# Designing a nanobody against a minor tail protein

The target is the minor tail protein of Anaerotruncus colihominis: MGFETFTKGMQDANEVLNRNFAAVETQLSSKAGAEPPQKFELPLAEGWTKYQQPYYQRNAFGEVTIWGSVKKDSAIGRGDVITTLPKGFWPPAPFETPAMKFVDGAPTAVMVFVHGNGQISTSATTSTGSAALSFIITYAGQ

The starting nanobody, numbered sequentially along its chain: QVQLVESGGGLVQAGGSLRLSCAASGSTGRILFMGWYRQAPGKQRELVAAIVLGVIIIYADSVKGRFTLSRDNAKNTVYLQMNSLKPEDTAVYYCNVYSSTNYWGQGTQVTVSS

Co-folded model of the target and the binder:
């Protein structure tokens, strides 16, 4: 973790510098080789379609990100399931986070609920017509 | 309180271009939705384009490929570049911002002559 130190009058300071730069190069090479996370298309429950292609991903630090816009062909009922994430992408505990409902009216904030079994559901309701939901969800994965 | 300043409307021939801008000022807080709606005479107000949750850009199907929405985060400003304009794009265009409630601009007229 640390680098070799210098002292006044030190012999072979060039060798210490060279070793320190080699250590820096080694650490930079390991970090520079990291690949960006692969994103996957979010699997939508029956009746839901994309408005803007939704994705999910898990990065090298285990953080899960889920984002995009979806719509439903029929009325949205409170608690409707939008998707079920595969194992490996589930949150450590259930939580809720804001999303935006829009289309034929002023946008409004609604909630999406991320369940411990990987389901994502919504508090949004509509009586008729289609509405879109946009969300960006981030959490530490299990 | 949020104030919206819209600009860029006007009269243009079919096939032409216009660029709308909307600057949000005041106590904006976290902006969750910012973009454009339009209303033609005798029609309901409809979504045109918006940035949602700061990163998701959406477009109505009728404008995809012709309109481009962009944002200057430092200025809390969105721009709507409208290319290949058609007479059916004629409408009053309203800037909309949602943070804790909806804020609307006064509207700017866009008229596309055939």
């Amino acid at each position: 973790m640390g680098f070799e130190t210098f002292t006044k009058g030190m012999q072979d300071a060039n060798e210490v510098l060279n070793r320190n730069f080699a250590a820096v190069e080694t650490q930079l090479s390991s970090k520079a080789g990291a690949e960006p996370p692969q994103k996957f298309e979010l699997p939508l429950a029956e009746g839901w379609t994309k408005y803007q292609q939704p994705y999910y991903q898990r990065n090298a630090f285990g953080e899960v990100t889920i984002w995009g816009s979806v719509k439903k062909d029929s009325a949205i009922g409170r608690g409707d399931v939008i998707t079920t994430l595969p194992k490996g992408f589930w949150p450590p505990a259930p939580f809720e986070t804001p999303a935006m409902k829009f289309v034929d009216g002023a946008p409004t904030a609604v909630m999406v609920f991320v369940h411990g079994n990987g389901q994502i559901s919504t508090s949004a309701t509509t009586s008729t017509g289609s509405a879109a939901l946009s969300f960006i969800i981030t959490y530490a994965g299990q | 309180q949020v104030q919206l300043v819209e600009s860029g409307g006007g009269l243009v021939q079919a096939g032409g271009s216009l660029r709308l801008s909307c600057a949000a000022s005041g106590s904006t807080g976290r902006i969750l939705f910012m973009g454009w709606y339009r209303q033609a005479p005798g029609k309901q107000r409809e979504l045109v384009a918006a940035i949602v949750l700061g990163v998701i850009i959406i477009y109505a199907d009728s404008v995809k490929g012709r309109f481009t929405l962009s944002r200057d985060n430092a200025k809390n400003t969105v721009y709507l570049q409208m290319n290949s304009l058609k007479p059916e794009d004629t409408a009053v265009y309203y800037c909309n911002v949602y943070s804790s409630t909806n804020y609307w601009g006064q509207g700017t007229q866009v008229t596309v002559s055939s």

All structures here are computed, and their implications for binding are predictions that no experiment has tested.

Round 1. The edit I57V shortens a CDR2 residue whose backbone forms a hydrogen bond with target Gln52. It is predicted to leave binding about the same, and the starting design stays. Val57 only grazes Gln52, while binder Phe33 gains contact with target Met100. The side chain at 57 probably contributes little.

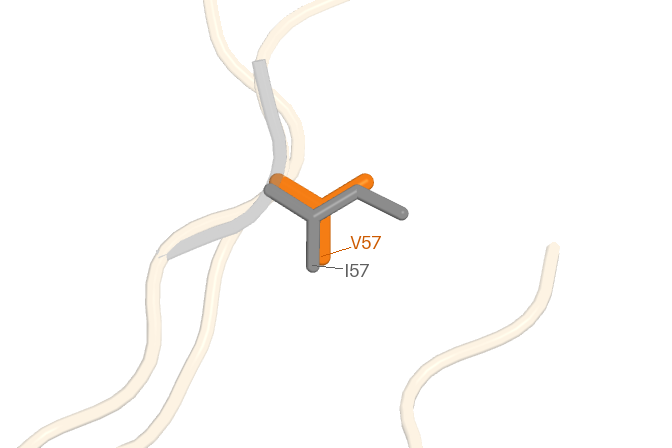
Close-up of I57V, with the old side chain in gray and the new one in orange; target residues, blue in these close-ups, are too distant to appear here. These views use one predicted model apiece and draw its polar contacts as dashes; the description keeps to bonds found in a majority of the models.

Round 2. Next door, Ile58 rests against target Tyr51 and Phe102, and I58V removes one carbon from it. This variant is predicted to bind more tightly and becomes the best design so far. Val58 touches the same aromatic residues, so the contacts do not explain the gain, though a smaller branched group may fit them more comfortably.

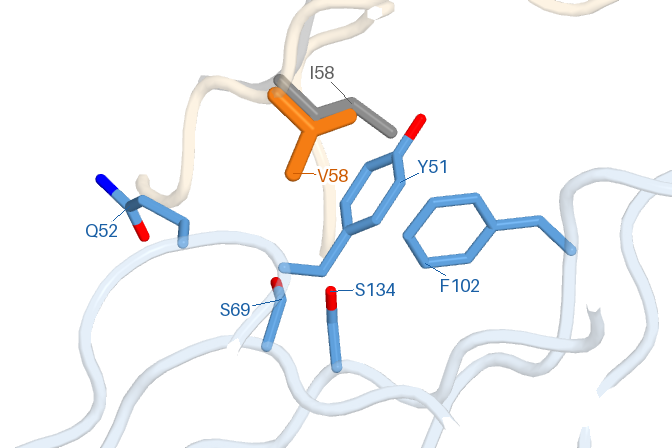
I58V with target Tyr51, Gln52, Ser69, Phe102 and Ser134.

Round 3. V58K and N102K introduce lysines. The first replaces the valine against target Tyr51 and Phe102; the second replaces a CDR3 asparagine that touches target Ala106 and Pro107 and hydrogen-bonds to the latter's backbone. The pair brings a large predicted loss and is dropped. No reliable binding arrangement emerges. Long, charged side chains may suit these largely nonpolar surfaces poorly, but either edit could be responsible.

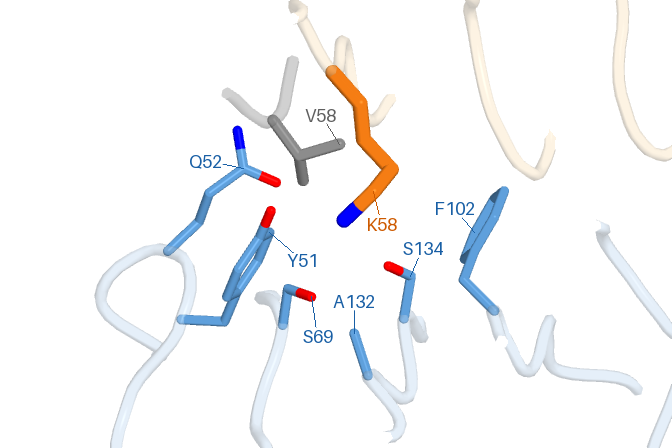
V58K with target Tyr51, Gln52, Ser69, Phe102, Ala132 and Ser134.

Round 4. V58I restores isoleucine beside target Tyr51 and Phe102, while Y98I replaces a CDR3 tyrosine lying across target Met100, Pro107, Thr108 and Ala109. The result is predicted to bind far more weakly, and Val58 and Tyr98 remain. The nanobody's placement becomes uncertain. Since the starting design docks with Ile58, suspicion falls mainly on Ile98, which probably cannot cover this patch as a flat ring does.

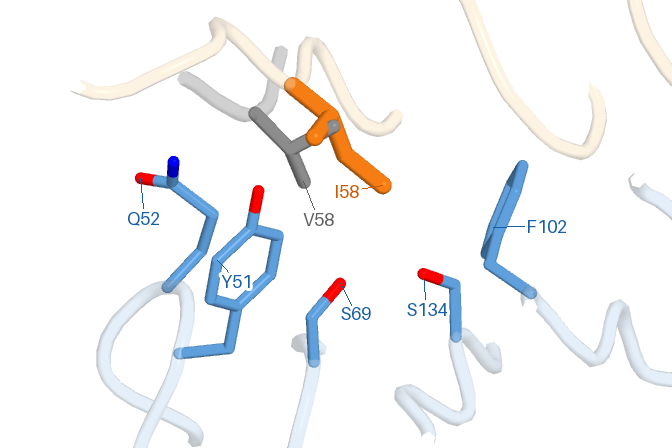
V58I with target Tyr51, Gln52, Ser69, Phe102 and Ser134.

Round 5. In CDR2, I56L moves the branch point of a side chain touching target Gly68 and Ile136. The edit is predicted to be tolerated, without an advantage, and is not adopted. Leu56 keeps those neighbors and also reaches target Trp67. The site seems indifferent to which of these two nonpolar shapes it receives.

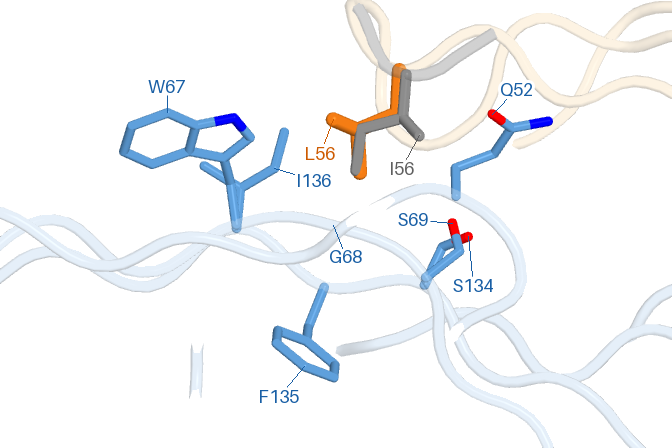
I56L with target Gln52, Trp67, Gly68, Ser134, Phe135 and Ile136.

Round 6. Y98F removes the hydroxyl from the binder ring that covers target Met100, Pro107, Thr108 and Ala109. Predicted binding is essentially unchanged, so tyrosine stays. Phe98 meets all the same residues, which suggests that the ring does the work and the hydroxyl is dispensable.

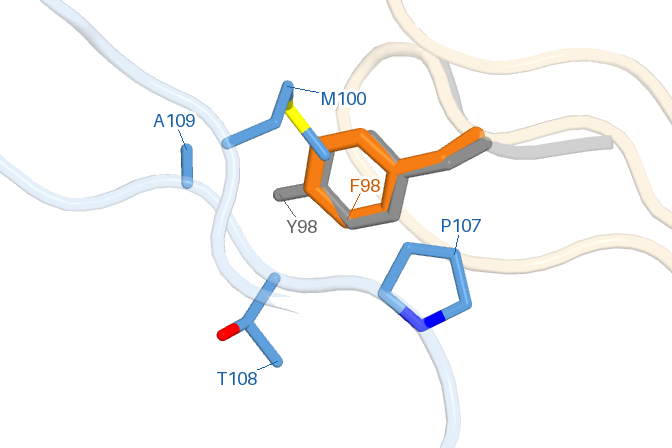
Y98F with target Met100, Pro107, Thr108 and Ala109.

Round 7. L32W enlarges a CDR1 residue touching target Met100, and Y98H puts a smaller, more polar ring where tyrosine spans target Met100, Pro107, Thr108 and Ala109. Together they are predicted to be damaging, and neither is kept. Trp32 finds no partner beyond Met100. His98 still touches Met100 and hydrogen-bonds to the Pro107 backbone, but loses the rest of the tyrosine's packing. Reduced coverage is a plausible cause, although the tryptophan's bulk may also count.

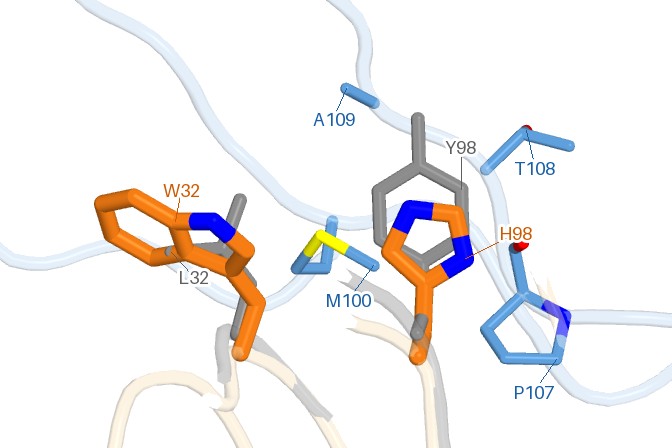
Y98H and L32W with target Met100, Pro107, Thr108 and Ala109.

Round 8. F33Y adds a hydroxyl to the CDR1 ring set among target Met100, Phe102 and Pro107. Alongside it, V58G removes the side chain facing target Tyr51 and Phe102. This design is predicted to bind much more weakly and is discarded. Its position on the target cannot be modeled with confidence. Glycine may leave a gap and loosen CDR2, and the hydroxyl may be awkward in nonpolar surroundings, but the effects cannot be separated.

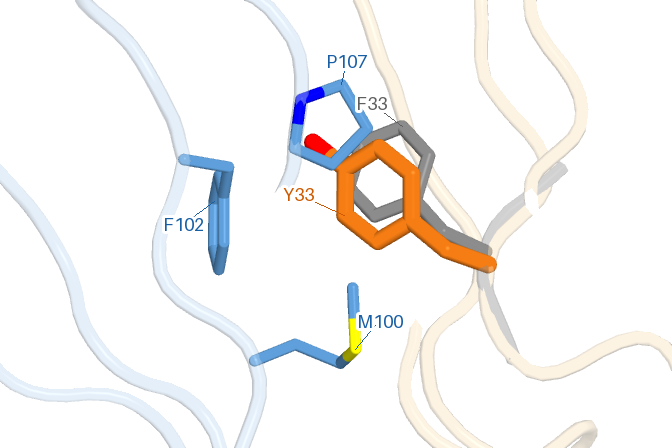
F33Y, laid onto the earlier design's pose, with target Met100, Phe102 and Pro107.

Round 9. Two CDR2 residues change: L53F, where leucine touches target Met100, Phe135 and Ile136, and I56L, beside target Gly68 and Ile136. There is a predicted gain, and both edits enter the best design so far. Phe53 keeps the leucine's partners and adds target Ala99, while Leu56 again reaches Trp67. Because I56L alone makes little difference in round 5, the phenylalanine probably deserves the credit, its broad ring covering more of these nonpolar strands.

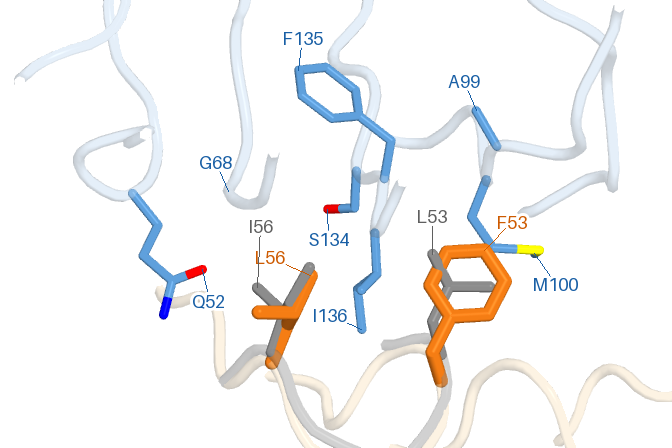
L53F and I56L with target Gln52, Gly68, Ala99, Met100, Ser134, Phe135 and Ile136.

Round 10. R30P replaces a CDR1 arginine that has no persistent contact with the target. The prediction is for no appreciable change, and the edit is set aside. Pro30 likewise stays clear of the target, so neither the lost charge nor the stiffer backbone appears to matter here.

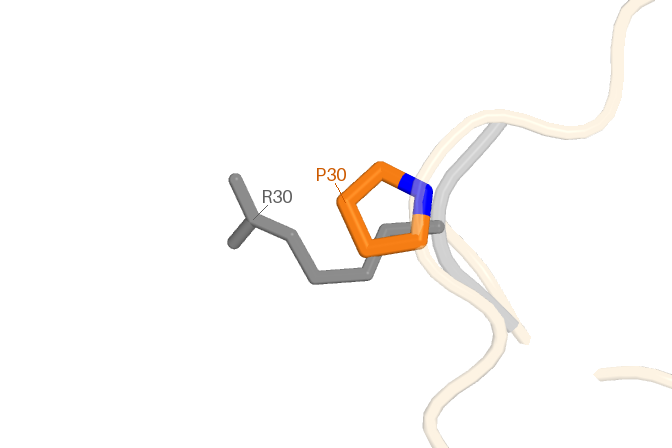
R30P, with no target residue near enough to be drawn.

Round 11. F33I exchanges the ring among target Met100, Phe102 and Pro107 for a branched aliphatic group. The edit is predicted to be severely damaging, and Phe33 stays. Ile33 touches the same residues, but its surroundings shift. Binder Val58 loses target Phe102 as binder Val52 gains it, binder Leu47 loses target Tyr51, and the hydrogen bond to the target Gly105 backbone passes from framework Tyr37 to Arg45. The ring probably fills this space in a way isoleucine cannot, even with the same neighbors.

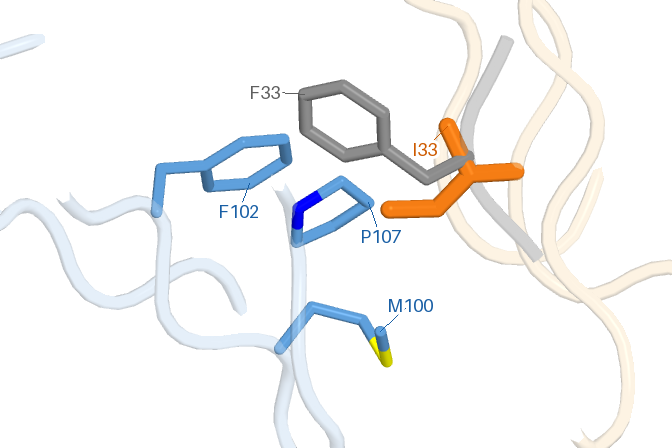
F33I with target Met100, Phe102 and Pro107.

Round 12. I57L and Y59D alter CDR2 residues that hydrogen-bond through their backbones, to target Gln52 and Tyr51 respectively. The pair is predicted to be tolerated but no better, and is not carried forward. Both backbone bonds survive. Asp59 adds a bond to Gln52, while binder Lys64 loses one to the Tyr51 backbone. These changes may offset each other, and main-chain bonding presumably leaves some freedom in the choice of side chain.

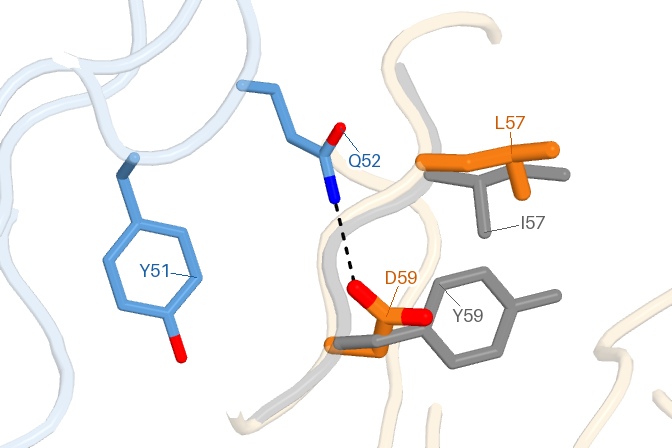
Y59D and I57L with target Tyr51 and Gln52.

Round 13. F53L returns leucine to the site against target Ala99, Met100, Phe135 and Ile136, and N102F replaces the binder asparagine that touches target Pro107 and bonds to its backbone. A large predicted loss follows, leaving the best design so far unchanged. Leu53 no longer reaches Ala99, and the new phenylalanine touches target Ala106 and Pro107 without the hydrogen bond. Binder Tyr59 also loses its bond to target Tyr51, and binder Tyr98 its contact with target Thr108. Undoing L53F probably costs something, and the missing bond to Pro107 may add to it.

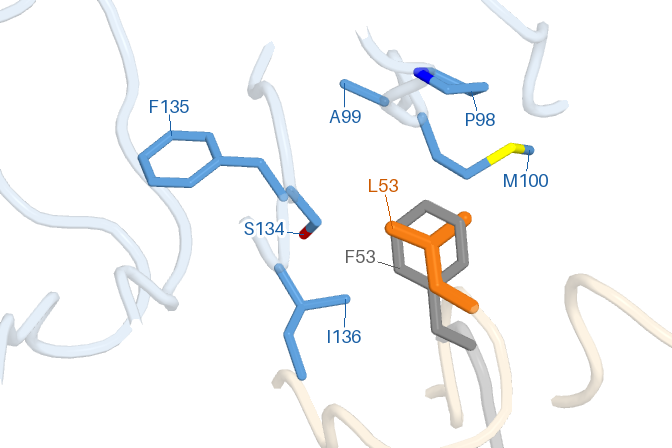
F53L with target Pro98, Ala99, Met100, Ser134, Phe135 and Ile136.

Round 14. L56N puts an amide where leucine touches target Trp67, Gly68 and Ile136, and S99V changes a CDR3 serine with no lasting target contact. The combination is predicted to be advantageous and becomes the best design so far. Asn56 nestles against target Gln52 and Gly68, hydrogen-bonding to Gln52, Ser134 and the backbones of Gly68 and Phe135. Binder Phe53 gains target Ser134, and binder Arg45 takes over from Tyr37 in bonding to target Gly105, while binder Ile57 and Lys64 lose their bonds. Val99 remains out of contact. The amide may satisfy polar groups that leucine could only cover, but an indirect contribution from Val99 cannot be excluded.

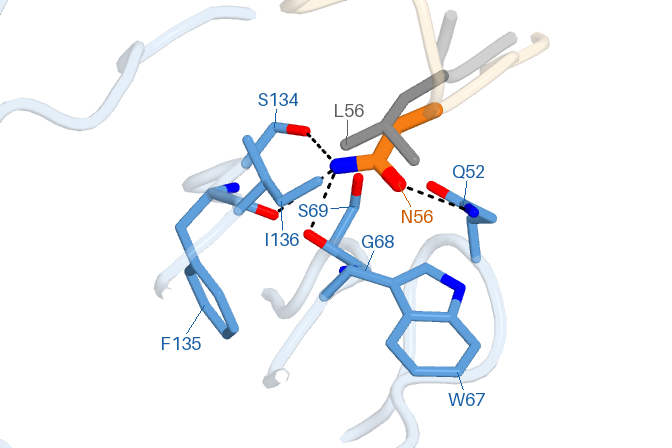
L56N with target Gln52, Trp67, Gly68, Ser69, Ser134, Phe135 and Ile136.

Round 15. N56E replaces the amide bonded to target Gln52, Gly68, Ser134 and Phe135 with a longer, charged group, and V58P places proline at the site facing target Tyr51 and Phe102. Binding is predicted to be far weaker, so both are rejected. Glu56 makes only a main-chain bond to Gln52. Pro58 touches Tyr51 and Gln52 but misses Phe102, and binder Val55 loses target Ile136. Glutamate's side chain cannot donate hydrogen bonds as an amide does, and proline may distort CDR2; either could explain the loss.

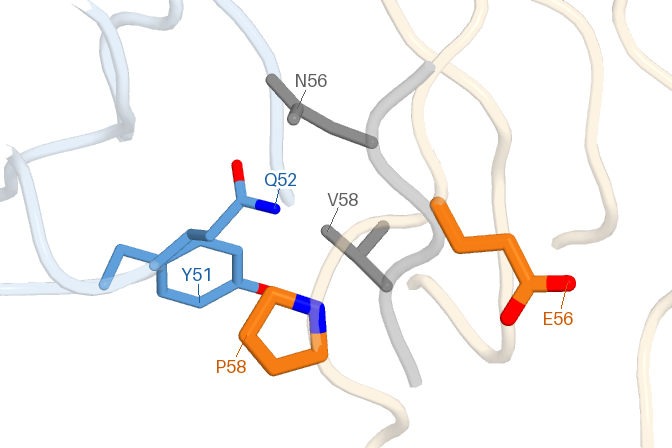
N56E and V58P with target Tyr51 and Gln52, the old binder laid onto the new pose.

Round 16. F33Y adds a hydroxyl to the ring among target Met100, Phe102 and Pro107, while Y98Q replaces the ring over target Met100, Pro107 and Ala109 with a flexible amide. The pair is predicted to be highly damaging and is not retained. Tyr33 loses Met100, and Gln98 loses Ala109 despite gaining a bond to the Pro107 backbone. Framework Tyr37 also comes away from target Ala106 and Pro107. As in round 7, a new hydrogen bond seems a poor substitute for nonpolar coverage, though neither edit is tested alone.

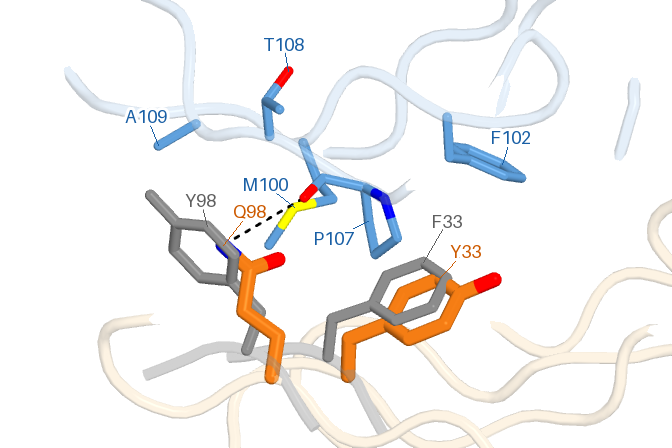
Y98Q and F33Y with target Met100, Phe102, Pro107, Thr108 and Ala109.

The best design overall comes from round 14 and differs from the start by L53F, I56N, I58V and S99V. It is predicted to bind far more tightly than the starting nanobody, with a confidently modeled interface.

Its sequence is: QVQLVESGGGLVQAGGSLRLSCAASGSTGRILFMGWYRQAPGKQRELVAAIVFGVNIVYADSVKGRFTLSRDNAKNTVYLQMNSLKPEDTAVYYCNVYVSTNYWGQGTQVTVSS

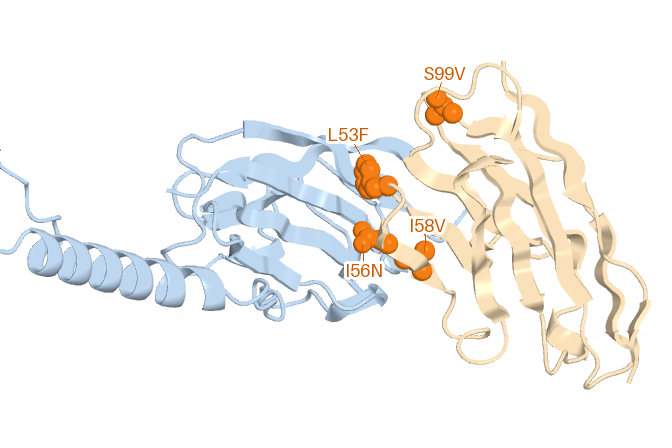
The whole final complex, with the target in pale blue, the binder in pale orange and the side chains that differ from the start as orange spheres.

For this target, the predictions favor aromatic coverage of the nonpolar surface around its Met100, Phe102 and Pro107. In the binder, that means phenylalanine at 33, tyrosine or phenylalanine at 98, and probably phenylalanine at 53, reaching toward target Ala99, Phe135 and Ile136. At binder position 58, compact valine is preferred to isoleucine against target Tyr51 and Phe102.

Polar groups appear useful where they find well-placed partners. The favored design has Asn56 bonding to target Gln52, Ser134 and nearby backbone, and Asn102 bonding to the backbone of target Pro107. Its framework residues Tyr37, Arg45, Leu47 and Trp104 line the target's loop from Val103 to Pro107. Binder positions 30, 57 and 59 accept the replacements tried.

The predictions argue most directly against isoleucine at binder positions 33 and 98. Other choices appear only in unfavorable pairs and so warrant caution: tryptophan at 32, tyrosine at 33, glutamate at 56, lysine, glycine or proline at 58, histidine or glutamine at 98, and lysine or phenylalanine at 102.